# Editing a minibinder against a Bacteroidota Hsp90 ATPase activator homologue

The target was the Activator of Hsp90 ATPase homologue 1/2-like C-terminal domain-containing protein from Bacteroidota.

Target sequence, possibly a single domain: MKTHDFTCSITADVTAEEAVSAIGQVDQWWAKTFEGSAQNLNDVFTVRFGTTYVTFRVSEMVPGTRVVWDVTDSHLPWQKNITEWTGTKVIYDILSVDGKTTINFTHEGLRPGVECYKQCEAGWTEHLTESLQKLLNEGVGEPA

Starting binder: SREAALAEIRRLYERSPEMKRIEGEYLLRKIAEARASKDPAEALRRIRREQEQALRLEEPRNRRLIAALRALE

Every structure and effect on binding described here was predicted by computer rather than measured.

## The Lys32 loop and the Glu126 helix

The first candidate, carrying tyrosine in place of the binder's Glu59, was predicted to attach less firmly than the starting design, which remained the baseline. Glu59 sat in a loop, just brushing the target's Lys32 and Thr33. Removing a negative charge near a lysine may have hurt, but the candidate could not be placed reliably on the target, so the tyrosine's contacts were unknown.

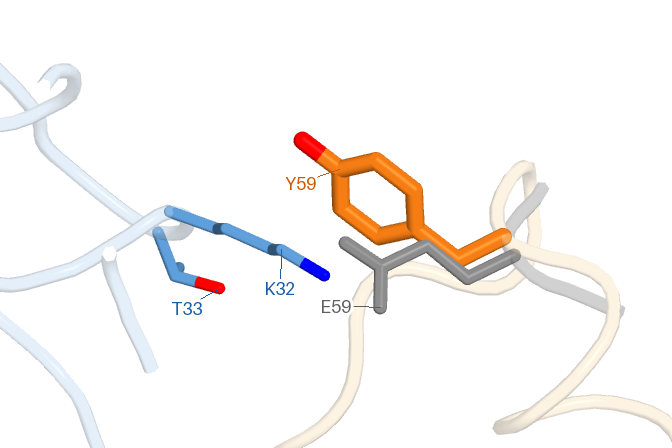
Tyrosine in place of Glu59 near the target's Lys32 and Thr33, with the old side chain gray, the new one orange and target residues blue. Here and below, any dashes link polar atoms that lie close in one sampled model; the text goes by what most predictions agree on, which may be fewer bonds.

With valine in place of Glu18, the binder was expected to bind more tightly, and this candidate became the baseline. Glu18, in the binder's second helix, had rested against the target's Ala122 and Gly123, close to the like charge of its Glu126. Valine kept those contacts and a backbone hydrogen bond to Glu126, and also packed against that glutamate. The gain probably came from exchanging charge repulsion for a compact nonpolar contact.

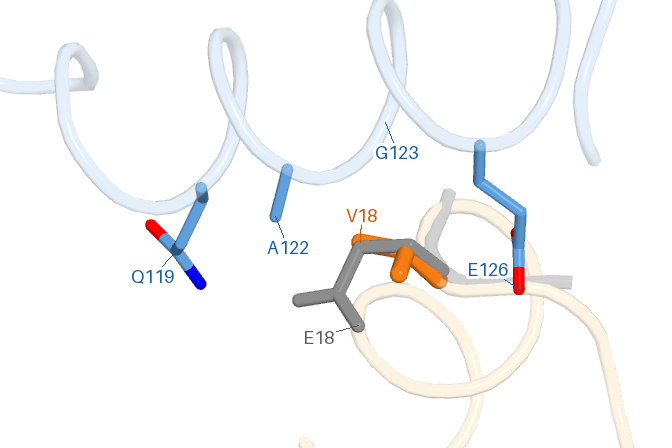
Valine in place of Glu18, with the target's Gln119, Ala122, Gly123 and Glu126.

## The Thr51 loop and its surroundings

In the candidate with tryptophan in place of Gln51, the modelled interaction was strengthened, and the edit was carried forward. From the binder's third helix, glutamine had only grazed the target's Thr51, whereas tryptophan lay against it. The broad indole ring likely covered this loop residue better than a flexible amide could.

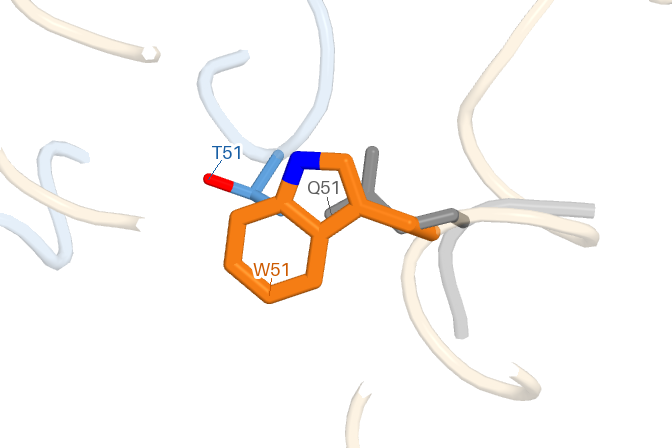
Tryptophan in place of the binder's Gln51, beside the target's Thr51.

Next came isoleucine in place of Val18, aspartate in place of Glu50 and leucine in place of Ala54: predicted binding held, and the baseline stayed. Ile18 made the same contacts as valine, and Leu54 met the target's Gly50 and Thr51 as alanine had. Asp50 lost a faint contact with the target's Thr51, while the binder's Tyr26 gained one there. The larger aliphatic side chains found no new partners, although opposing effects could have cancelled.

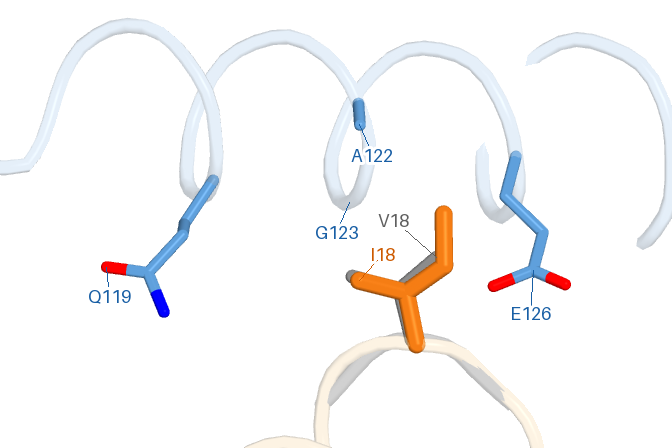
Isoleucine in place of Val18, with the target's Gln119, Ala122, Gly123 and Glu126.

Tyrosine in place of Ile22, isoleucine in place of Glu50 and glycine in place of Ala54 gave a large predicted regression from the baseline. Ile22 had nestled against the target's Trp78 and Gln119, and Ala54 against its Gly50 and Thr51, with the binder's Glu50 at the fringe. No dependable bound arrangement emerged. Tyrosine might have been too bulky, and glycine might have loosened the third helix, but the edits could not be judged separately.

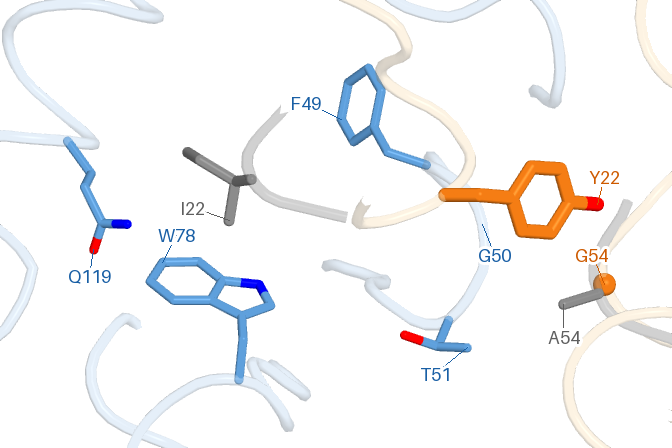
Tyrosine in place of Ile22 and glycine in place of Ala54, overlaid on the baseline's pose, with the target's Phe49, Gly50, Thr51, Trp78 and Gln119.

Introducing histidine in place of Glu59 lowered the binder's computed affinity, so the edit was dropped. In this baseline, Glu59 formed a salt bridge with the target's Lys32, which histidine scarcely reached. The binder's Met19 and Ala54 also lost contact with the target's Trp78 and Gly50, respectively. Neither histidine nor the earlier tyrosine supplied a negative charge, suggesting that charge was what this position contributed.

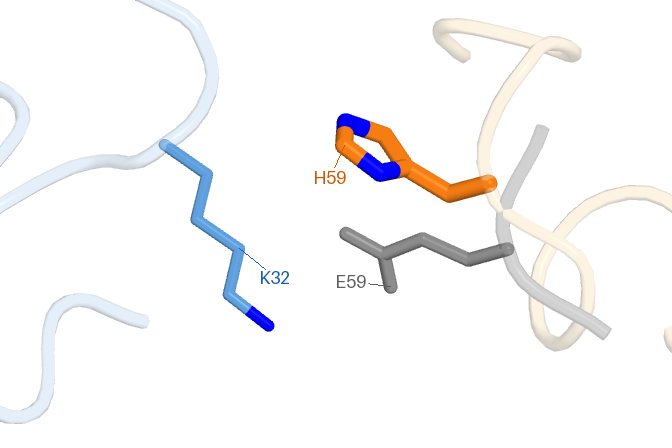
Histidine in place of Glu59, beside the target's Lys32.

## Around Phe49 and the target's helix

Carrying tryptophan in place of Met19, the binder was predicted to attach more firmly, giving a new baseline. Methionine, in the second helix, had touched the target's Phe49, Thr52 and Trp78. Tryptophan kept Phe49 and reached the target's Trp30, Trp85, Cys120, Gly123, Trp124 and His127, with a hydrogen bond to the Gly123 backbone. The binder's Pro17 also settled against His127. The large ring apparently filled an aromatic pocket that methionine had left mostly empty.

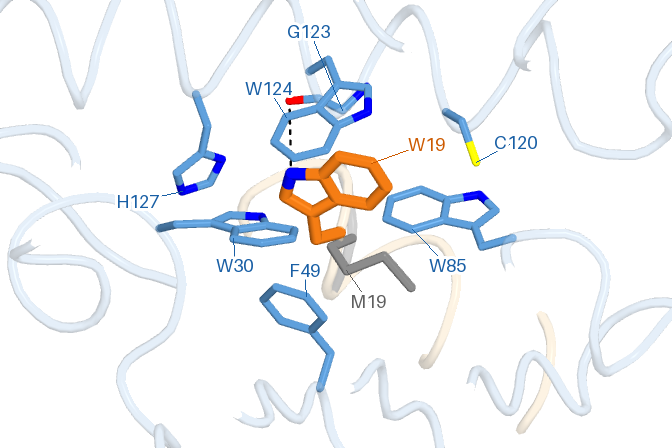
Tryptophan in place of Met19, with the target's Trp30, Phe49, Trp85, Cys120, Gly123, Trp124 and His127.

Following three edits, isoleucine in place of Leu6, methionine in place of Lys20 and aspartate in place of Glu23, the binder was expected to bind more tightly. All three entered the baseline. Position 6, in the first helix, had no lasting target contact either way. In the second helix, Met20 kept lysine's contact with the target's Ala144 and added its Phe49, a suitable partner for a nonpolar chain. Asp23 still touched the target's Gly50 and hydrogen-bonded to Thr51 and its backbone, but gave up contacts including those with Phe49 and Thr52. The binder's Glu59 also regained its salt bridge, absent in the preceding model. No single edit could be credited.

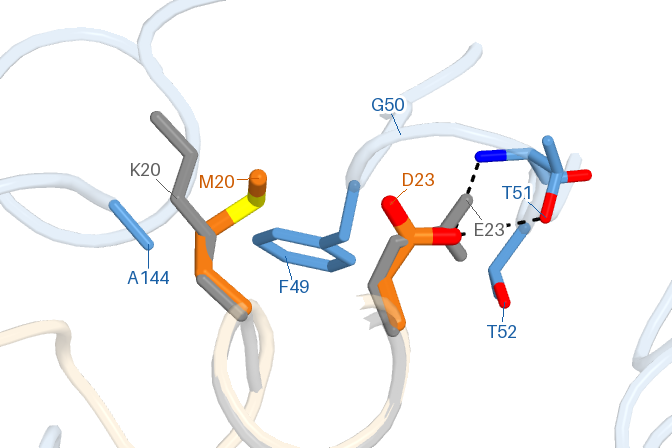
Aspartate in place of Glu23 and methionine in place of Lys20, with the target's Phe49, Gly50, Thr51, Thr52 and Ala144.

In the candidate with tyrosine in place of Asp23, the modelled interaction was greatly weakened. Tyrosine lay against the target's Phe49, Gly50 and Thr51 but made none of aspartate's hydrogen bonds. The binder's Glu50 and Ala54 also lost contacts with that loop, and new ones, from its Trp19 to the target's His127 and its Leu55 to the target's Gly50, did not compensate. The loop seemed to need a carboxylate accepting hydrogen bonds more than a ring covering it.

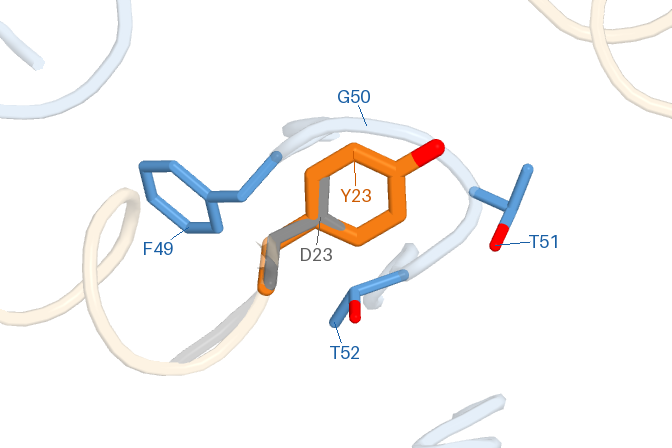
Tyrosine in place of Asp23, with the target's Phe49, Gly50, Thr51 and Thr52.

The next edit was arginine in place of Glu25: predicted binding held, and the baseline was retained. Glu25, in the second helix, had no persistent target partner, while arginine hydrogen-bonded to the target's Gln119. Such a bond may have been worth little after competing with water and restraining a long side chain.

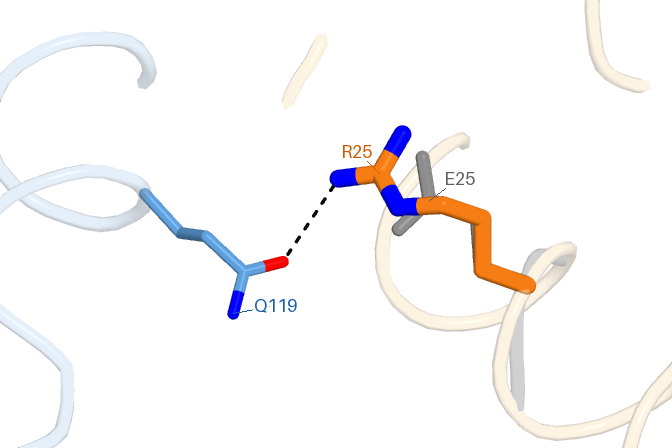
Arginine in place of Glu25, beside the target's Gln119.

Alanine in place of Pro17 brought essentially no predicted change from the baseline and was not kept. This loop proline had leaned on the target's His127 and Ala144, whereas alanine only skimmed them and the neighbouring Glu126. That packing therefore appeared to contribute little.

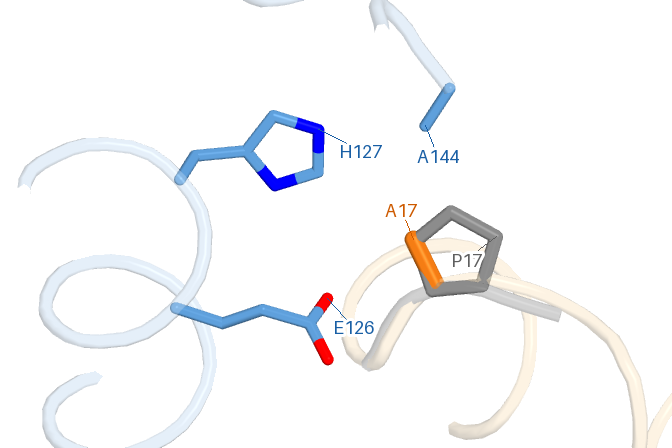
Alanine in place of Pro17, with the target's Glu126, His127 and Ala144.

## Across the binder's second and third helices

Introducing glutamate in place of Val18, lysine in place of Met20 and glutamate in place of Asp23 lowered the computed affinity. All three restored starting residues. Position 18 stopped packing against the target's Glu126, and position 20 lost the target's Phe49. Glu23 reached further along the target's loop, adding hydrogen bonds to Thr52, yet the candidate still fell behind. This fitted the earlier benefit of valine without isolating either of the other edits.

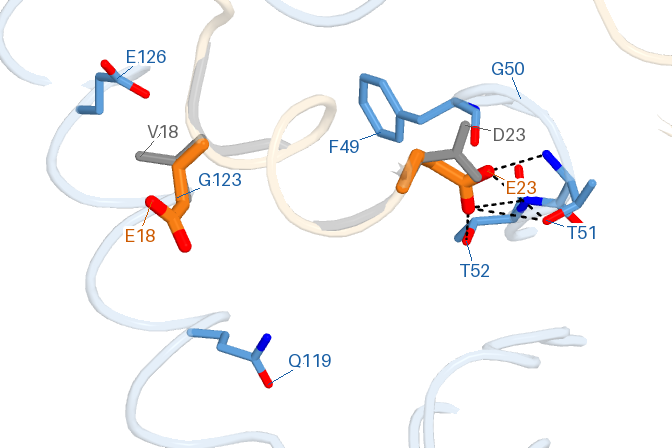
Glutamate in place of both Asp23 and Val18, with the target's Phe49 to Thr52, Gln119, Gly123 and Glu126.

Carrying tryptophan in place of Asp23, valine in place of Glu50 and glutamine in place of Glu59, the binder was predicted to attach far less firmly. In the baseline, these acids had respectively hydrogen-bonded to the target's Thr51, packed against it and paired with the target's Lys32. The candidate's placement was too uncertain to read new contacts. Earlier single edits made positions 23 and 59 plausible sources of the loss.

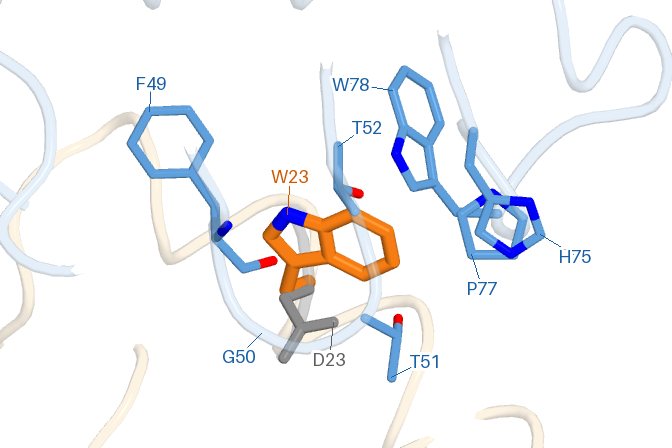
Tryptophan in place of Asp23, overlaid on the baseline's pose, with the target's Phe49 to Thr52, His75, Pro77 and Trp78.

With glutamate in place of Asp23, tyrosine in place of Glu25 and aspartate in place of Glu50, the binder was expected to bind less tightly. Glu23 again reached the target's Phe49 and Thr52, Tyr25 found no stable partner, and Asp50 let go of the target's Thr51. The binder's Trp19 and Arg56 gained hydrogen bonds to the target's His127 and Lys32 backbone, respectively. The contacts did not readily explain the decline, though both candidates that restored Glu23 had fared worse.

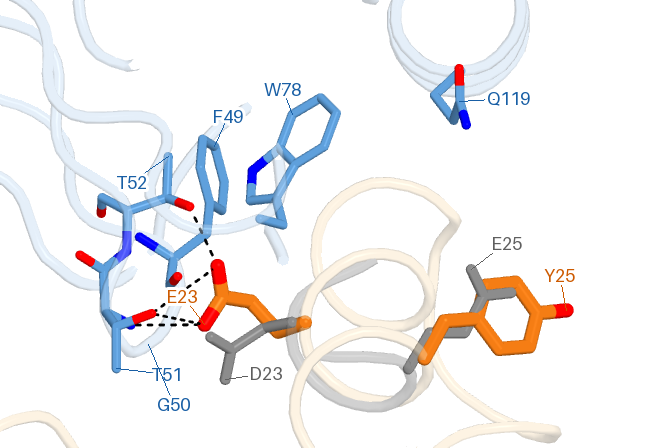
Glutamate in place of Asp23 and tyrosine in place of Glu25, with the target's Phe49 to Thr52, Trp78 and Gln119.

In the candidate with phenylalanine in place of Tyr13, aspartate in place of Trp19 and proline in place of Ile22, the modelled interaction was severely weakened. Position 13, in the first helix, stayed off the interface. Asp19 hydrogen-bonded to the target's Trp30 and His127 and touched its Phe49, but lost the rest of tryptophan's packing. Pro22 kept isoleucine's partners. The binder's Pro17, Val18 and Met20 shed contacts, while its Asp23 and Leu55 gained some. A charge in the aromatic pocket and a proline within the helix were both likely liabilities.

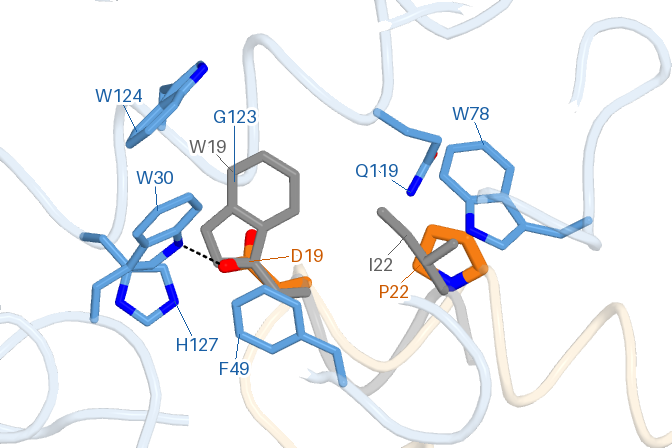
Aspartate in place of Trp19 and proline in place of Ile22, with the target's Trp30, Phe49, Trp78, Gln119, Gly123, Trp124 and His127.

Then came serine in place of the binder's Glu50: predicted binding held, and the baseline stood. Glutamate had rested on the target's Thr51, while the shorter serine made no consistent contact, suggesting that this third-helix contact was dispensable.

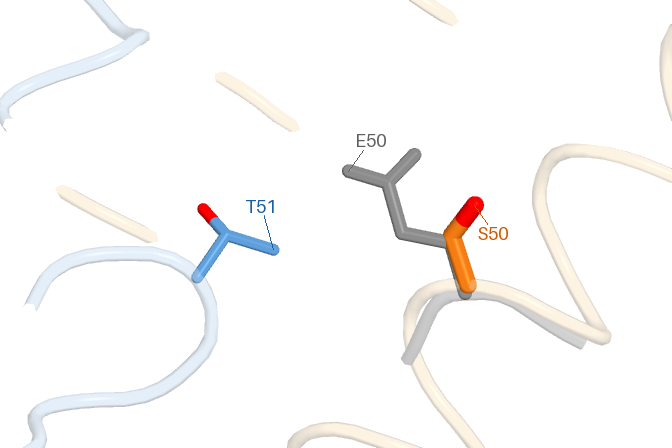
Serine in place of the binder's Glu50, near the target's Thr51.

## The whole interface

The best design carried Ile6, Val18, Trp19, Met20, Asp23 and Trp51. It was predicted to bind far better than the start, with a confidently modelled interface.

Final binder: SREAAIAEIRRLYERSPVWMRIDGEYLLRKIAEARASKDPAEALRRIRREWEQALRLEEPRNRRLIAALRALE

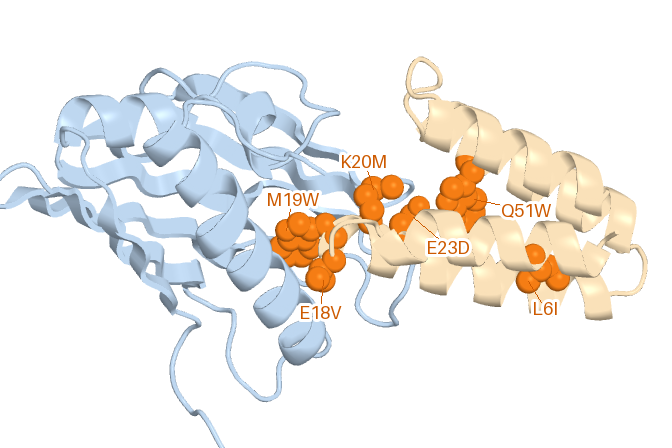
The final complex, with the target pale blue, the binder pale orange and side chains that differ from the start as orange spheres.

The predictions favored a binder anchored by its second helix: tryptophan at 19 for the target's aromatic pocket, a branched nonpolar residue at 18 beside the target's Glu126, and a carboxylate at 23 for the target's Thr51 loop. Aspartate at 23 and methionine at 20 looked preferable to the starting residues, though only in combined edits. Ile22 and Tyr26 covered the target's Trp78 but were never tested alone. Beyond that helix, the predictions favored tryptophan at binder position 51 and glutamate at 59, facing the target's Thr51 and Lys32.

Binder positions 17, 25 and 50 tolerated the single edits tried. The predictions argued against an acid at 18, an aromatic ring at 23 and loss of the charge at 59. Less directly, they also disfavored a charge at 19, tyrosine or proline at 22, and glycine at 54. Extra hydrogen bonds alone were no guarantee of better predicted binding.